Target, 3-oxoadipate enol-lactonase 2 from Desulfosporosinus acididurans: MPTVKVEDITMYYEFHGEKNANSLVIIPGLGTDLTVYKEIINQLSEEFKVLAFDNRGSGRTDKPDIIYTIEMMANDTAKLIRAVGVNRGNILGISLGGRIALGSLL

Starting nanobody, numbered sequentially along its chain: QVQLQESGGGLVQAGGSLRLSCAASAALSDLGYVGWYRQAPGKERAAAAAAYYNGITRAADSVKGRFTISRDNAKNTVYLQMNSLKPEDTAVYYCAAERILDAGPLYWGQGTQVTVSS

Predicted complex (target, then binder):
């Protein structure tokens, strides 16, 4: 299973549309995992190399017994993107994922 | 727009219990995150308990084991069961929520006062 250690957690991620040149990172909302966004991922993977993942506390990513904050998840996201080699790309946030995306750019 | 209305606050002696309710104007299934925050006098608002879309709940270390957050989707209501209350739990308690597929802000209730006397 594609996983990478990011700080205190091991994060689950997937790439879709690996033939495409332009990357797109989809950031899910709190308490959701990438399976909630399967249709959106499939549609976007026709034009983008899509990185999708499970936030801390969700899906196949670790679920530490602490409250998950937007700042914490923005840090997770930034480190995941670097660890899997996405140096340039577009970021699409969904729900709280949009606020995580903004936090990752700062 | 989501409206949240808290109730169930009041005065209670230390060691006692209270149950807070938060009625939502939207179906809870449309909310990806619901939480209880509190603001003690002279302090910043801080998260006390959270419930996530996948059914996982979390609590701050200071209230872990004493406070339990739960959701009743049929009643569009979120609860905070507060047990073994301490004077340090005195605060205004706020309900907060976010829609699951919207990059909008957190929605907030107006708050309910909880006062724990020694």
């Amino acid at each position: 299973m594609p996983t990478v250690k990011v700080e205190d957690i091991t994060m689950y991620y997937e790439f879709h549309g690996e033939k495409n040149a332009n990357s797109l990172v989809i950031i899910p909302g709190l308490g959701t995992d990438l399976t909630v966004y399967k249709e959106i991922i499939n549609q976007l993977s026709e034009e983008f190399k899509v990185l999708a993942f499970d936030n801390r506390g969700s899906g196949r990513t670790d679920k530490p017994d602490i409250i998950y904050t937007i700042e914490m998840m923005a840090n997770d996201t930034a480190k995941l993107i670097r660890a899997v080699g996405v140096n340039r790309g577009n970021i699409l946030g969904i729900s709280l994922g949009g606020r995580i995306a903004l936090g990752s750019l700062l | 727009q989501v409206q949240l209305q808290e109730s169930g606050g009041g005065l209670v002696q230390a060691g006692g219990s209270l149950r807070l309710s938060c009625a939502a104007s939207a179906a809870l299934s449309d909310l990806g995150y619901v939480g209880w925050y509190r603001q003690a006098p002279g302090k910043e608002r801080a998260a006390a308990a959270a419930a996530y879309y996948n059914g996982i709940t979390r609590a701050a270390d200071s209230v872990k084991g004493r406070f339990t957050i739960s959701r009743d989707n049929a009643k569009n209501t979120v609860y905070l069961q507060m047990n073994s209350l301490k004077p340090e739990d005195t605060a205004v308690y706020y309900c907060a929520a976010e829609r699951i597929l919207d990059a909008g802000p957190l929605y907030w209730g107006q708050g309910t006062q909880v006062t724990v006397s020694s």

The site is mostly loops. It takes in the target's P28–T32 stretch and its K63–T69 stretch, which holds acidic D65 beside hydrophobic I66, I67 and Y68. Target V36, Y37, I70 and M73 lie in helices, and L96 and R99 in a strand. All structures and outcomes here are computed, not measured. The starting nanobody is the current lead until a mutant outranks it.

Q: What does Y52R do in CDR2?

A: The mutant is predicted to bind worse. Tyrosine packs against target L30 and Y68 and hydrogen-bonds to the Y68 backbone, whereas the arginine mutant cannot be placed reliably. A flexible, charged chain probably suits this hydrophobic patch poorly.

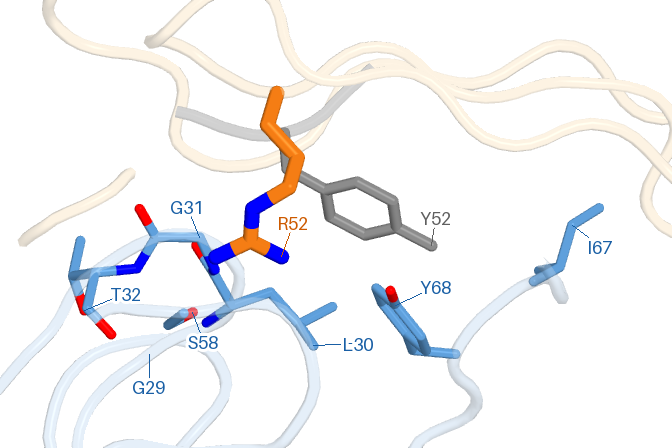
Y52R overlaid on the earlier pose near target L30, G31 and Y68, with the old side chain gray, the new one orange and target residues blue. Dashes in these pictures mark polar contacts in a single prediction; a bond that most other predictions lack is treated as absent in the text.

Q: How does P105F, in CDR3, fare?

A: It ranks higher and becomes the current lead. Proline only grazes target R99, while phenylalanine packs against it, plausibly because an aromatic face suits arginine's flat, charged tip. Binder Y52, Y53 and R58 also gain contacts, though binder D102 loses a hydrogen bond to target S95.

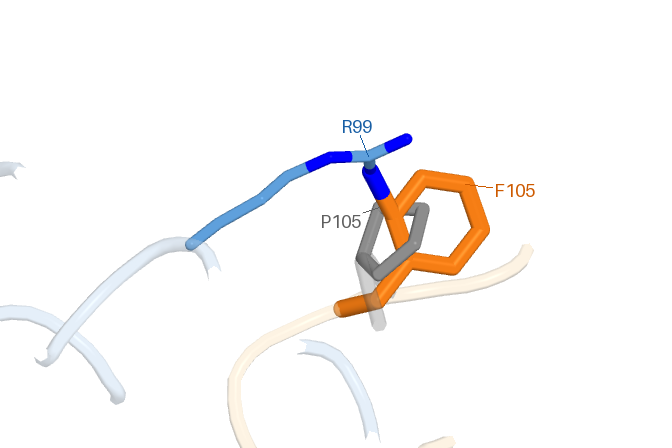
P105F beside target R99, with the old binder overlaid on the new pose.

Q: What about D102E, also in CDR3?

A: The swap is predicted to be tolerated, and the lead stays. Aspartate brushes target G97, and the longer glutamate brushes L96 and G97. With the same charge and so little contact, there seems little to change.

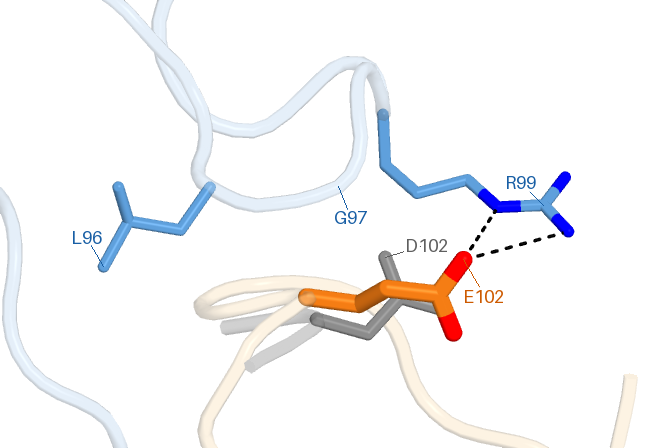
D102E near target L96, G97 and R99.

Q: And its neighbour, L101D?

A: The ranking holds about level, so the swap is not kept. Aspartate packs on target L96 as leucine does, and adds a backbone-to-backbone hydrogen bond with target G97. This position apparently does not need a hydrophobic side chain.

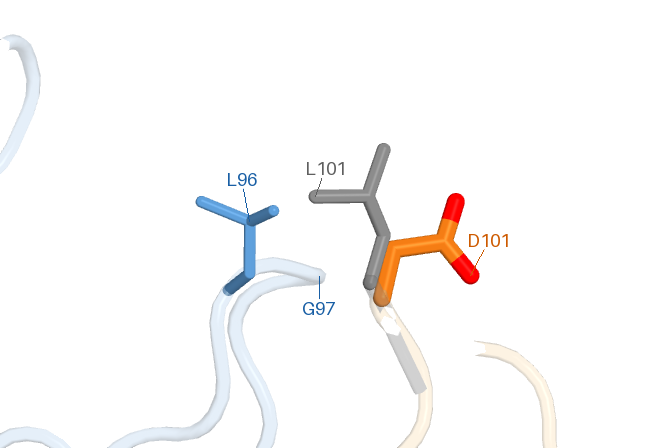
L101D beside target L96 and G97.

Q: What happens with Y53R+L101D, spanning CDR2 and CDR3?

A: The modelled interface improves, and both swaps enter the current lead. Binder D101 again bonds to target G97. Tyrosine 53 packs on target T32 and V36, but arginine only skims these and G31. Since L101D alone is neutral, Y53R or the pairing is probably responsible, though the contacts do not show why.

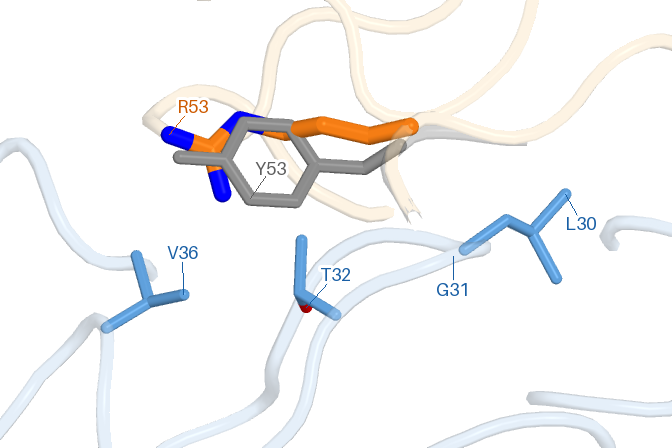
Y53R near target G31, T32 and V36.

Q: How does Y33S+R58Y, in CDR1 and CDR2, turn out?

A: This mutant is predicted to bind far worse, with no trustworthy pose. In the lead, binder Y33 packs on target L30. Binder R58 forms a salt bridge with target D65 and hydrogen-bonds to Y68 and the backbones of K63, P64 and I66. Serine gives up bulk and tyrosine gives up charge, and either could account for the drop.

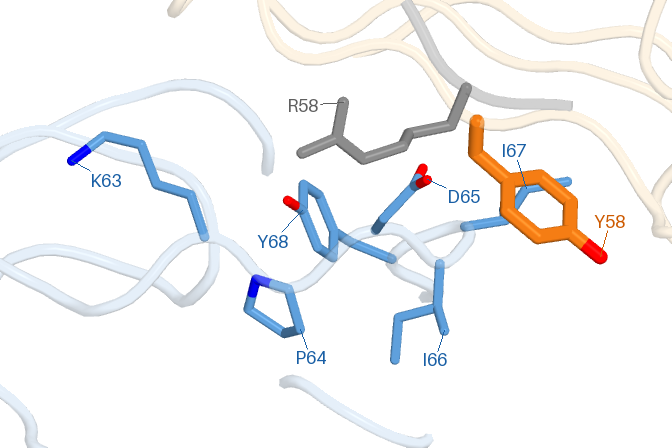
R58Y overlaid on the earlier pose along target K63 to Y68.

Q: What is the effect of G104L in CDR3?

A: The swap is expected neither to help nor to hurt, and is left out. Glycine scarcely reaches target I70 and M73, while leucine packs against both, plus I27 and A74. Binder E98 loses its contact with target I70, which may offset the added hydrophobic packing.

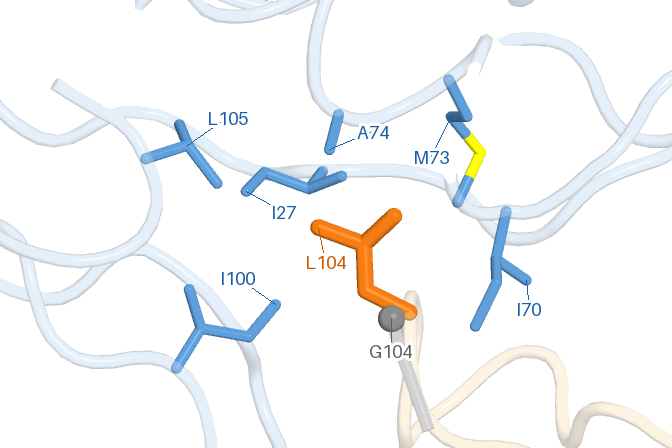
G104L among target I27, I70, M73 and A74.

Q: What does G32A do in CDR1?

A: It ranks about the same, leaving the lead unchanged. Glycine lightly touches target L30, G31 and T32, and alanine settles against G29. Binder R53 gains packing on target T32, but binder E98, I100 and D101 each lose a contact, so the changes may cancel.

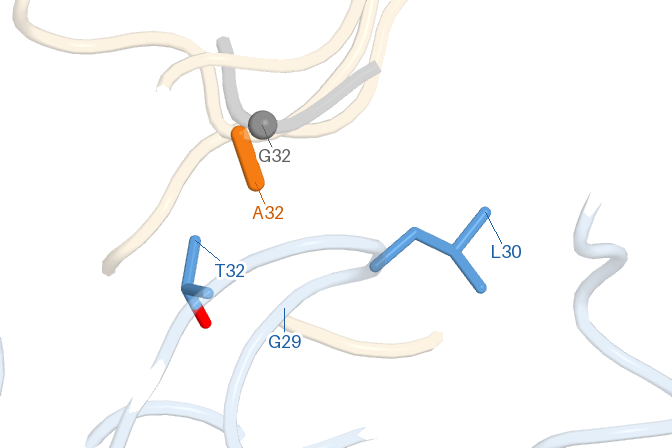
G32A near target G29, L30 and T32.

Q: And G32W at the same position?

A: It is predicted to be severely damaging, and no convincing complex emerges. Glycine sits close to the target's L30–T32 loop, where tryptophan's double ring probably has no room.

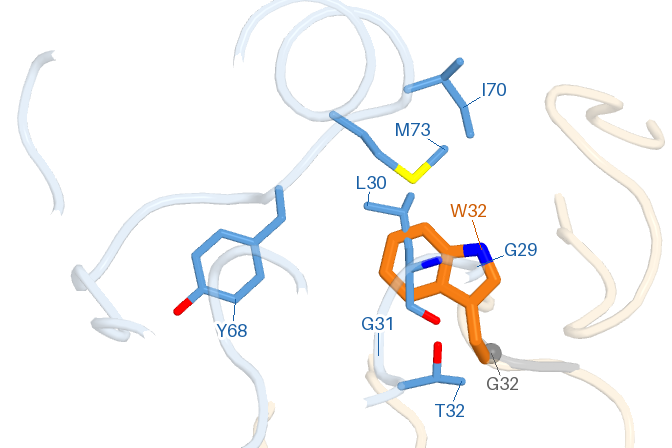
G32W overlaid on the earlier pose near target G29 to T32, Y68, I70 and M73.

Q: What comes of Y52W+E98G, in CDR2 and CDR3?

A: The mutant ranks far lower, and its placement is uncertain. In the lead, binder Y52 contacts target L30, G31 and Y68, while binder E98 packs on target G29, L30 and I70 and hydrogen-bonds to the L30 backbone. Tryptophan lacks tyrosine's hydroxyl and glycine removes a side chain altogether, but their effects cannot be separated here.

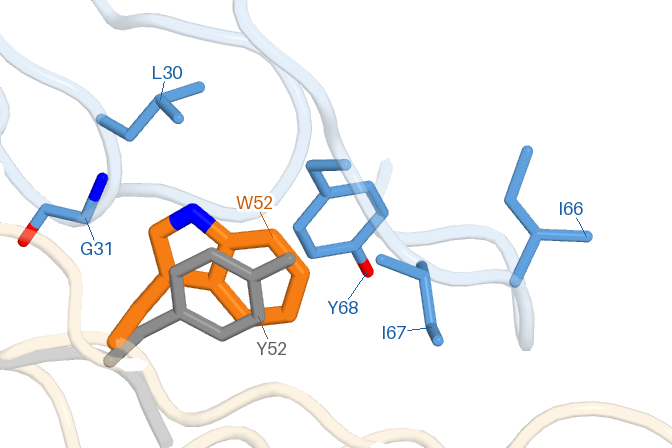
Y52W overlaid on the earlier pose near target L30, G31, I67 and Y68.

Q: How does R53L fare in CDR2?

A: The swap is expected to hurt. Leucine grazes target G31 and T32 as arginine does, but misses V36. Binder E98 loses target I70, and binder D101 loses its packing on target L96 and its bond to G97. The cost may therefore be indirect, through a shift in how CDR3 sits.

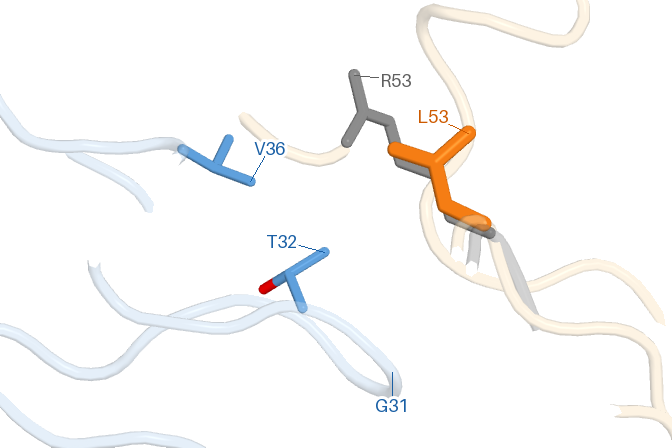
R53L near target G31, T32 and V36.

Q: What about Y52M+R58H, both in CDR2?

A: The modelled interface deteriorates sharply. Methionine keeps contact with target G31 and Y68 but loses L30 and the Y68 backbone bond. Histidine still lies along target D65–Y68 and hydrogen-bonds to D65 and the I66 backbone. Being shorter and mostly uncharged, however, it lacks arginine's salt bridge and its bonds to target K63, P64 and Y68.

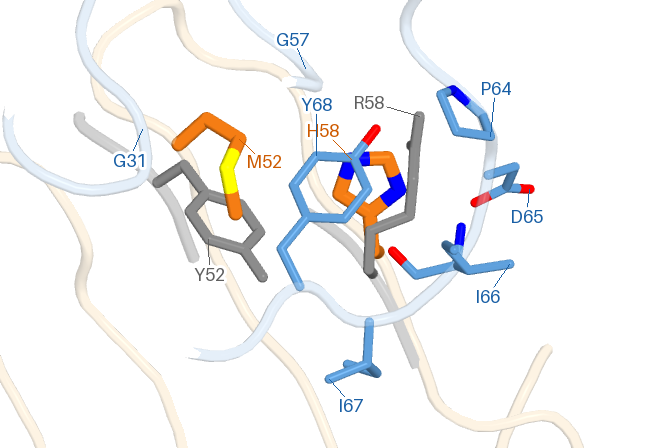
Y52M+R58H near target G31 and P64 to Y68.

Q: What does N54S+D102F do across CDR2 and CDR3?

A: The pair is predicted to be tolerated, with no gain, and is not adopted. Serine preserves asparagine's hydrogen bond to the target G57 backbone. In the current lead, binder D102 forms a salt bridge with target R99, which phenylalanine exchanges for packing on target L96. That may be a roughly even trade.

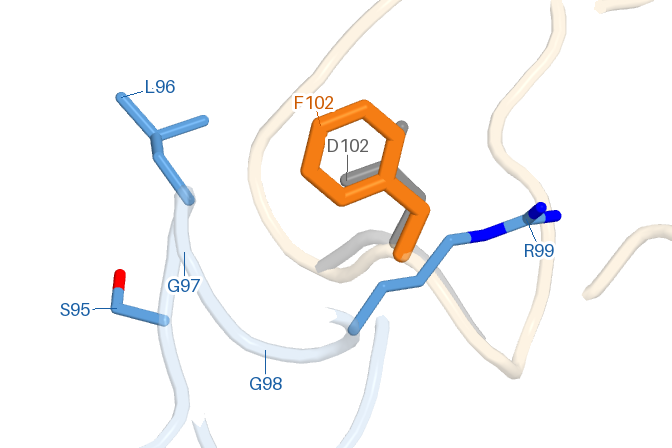
D102F beside target S95 to R99.

Q: How does Y52M behave by itself?

A: It is predicted to bind worse. Methionine again gives up target L30 and the Y68 backbone bond, and new backbone bonds from binder Y33 and R53 evidently do not compensate. Tyrosine's ring and hydroxyl both seem useful. The drop is smaller than with Y52M+R58H, suggesting that histidine adds a cost of its own.

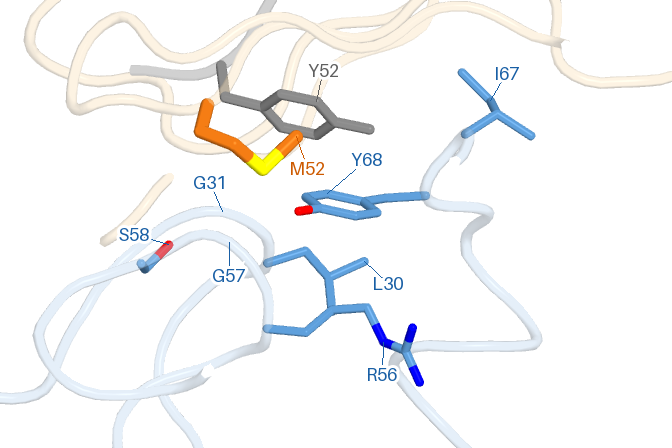
Y52M near target L30, G31, I67 and Y68.

Q: What happens with G32S in CDR1?

A: The swap is predicted to be advantageous and joins the current lead. Serine replaces glycine's faint contacts with packing on target G29, and the same three CDR3 contacts disappear as with alanine. This time binder A103 gains a backbone-to-backbone hydrogen bond with target L96. That may explain serine's edge, since its hydroxyl shows no bond to the target.

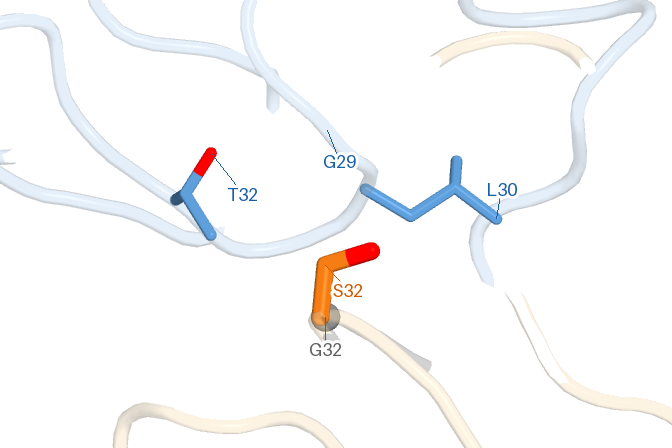
G32S near target G29, L30 and T32.

Q: What does R58Y do alone in CDR2?

A: It ranks far lower, with no dependable pose. Tyrosine can supply neither arginine's charge for target D65 nor its several hydrogen-bond donors for the surrounding backbone. This swap could by itself explain the Y33S+R58Y result, leaving the effect of Y33S unknown.

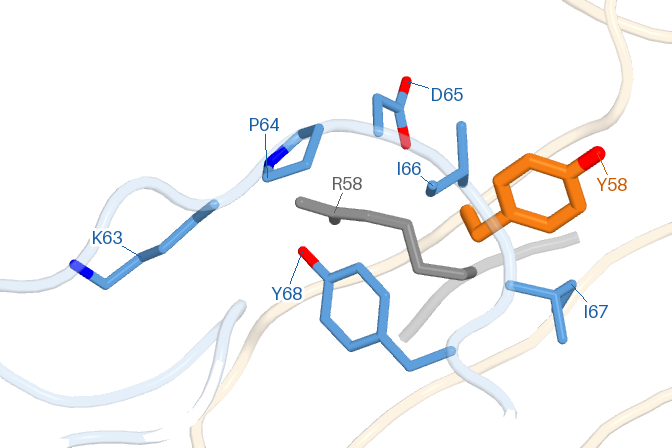
R58Y overlaid on the earlier pose beside target K63, P64, D65, I66, I67 and Y68.

The best design overall carries G32S+Y53R+L101D+P105F. It has a confidently modelled interface and is predicted to bind far better than the starting nanobody.

Its sequence: QVQLQESGGGLVQAGGSLRLSCAASAALSDLSYVGWYRQAPGKERAAAAAAYRNGITRAADSVKGRFTISRDNAKNTVYLQMNSLKPEDTAVYYCAAERIDDAGFLYWGQGTQVTVSS

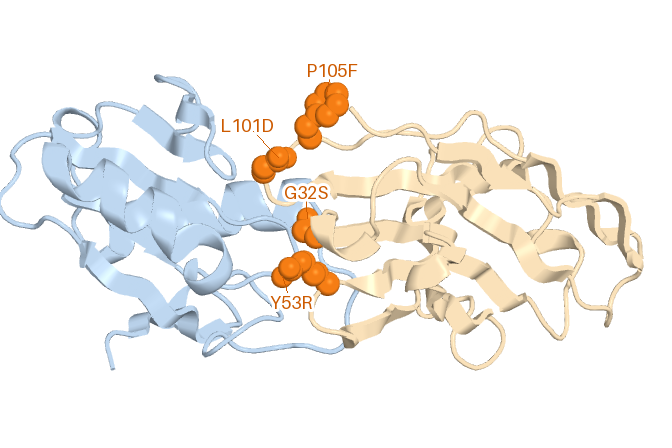
The final complex, with the target pale blue, the binder pale orange and side chains that differ from the start as orange spheres.

The predictions favor two CDR2 anchors for this target. Arginine at binder 58 pairs with target D65 and bonds to the backbone around it. Tyrosine at binder 52 packs between target L30 and Y68 and bonds to the Y68 backbone. Binder Y33 and E98 also contact target L30, and framework A47, A50 and K64 meet target I67 and D65, though none of these is tested alone.

At binder 32, the predictions favor a small residue against target G29, with serine the best of those tried. They prefer arginine to leucine at 53 and phenylalanine to proline at 105, although F105's packing on target R99 does not persist in the final model. Binder 54, 101, 102 and 104 look more permissive, and extra hydrophobic packing at 104 brings no predicted gain. Avoid bulk at 32, replacing the tyrosine at 52, and above all losing the long, positively charged side chain at 58.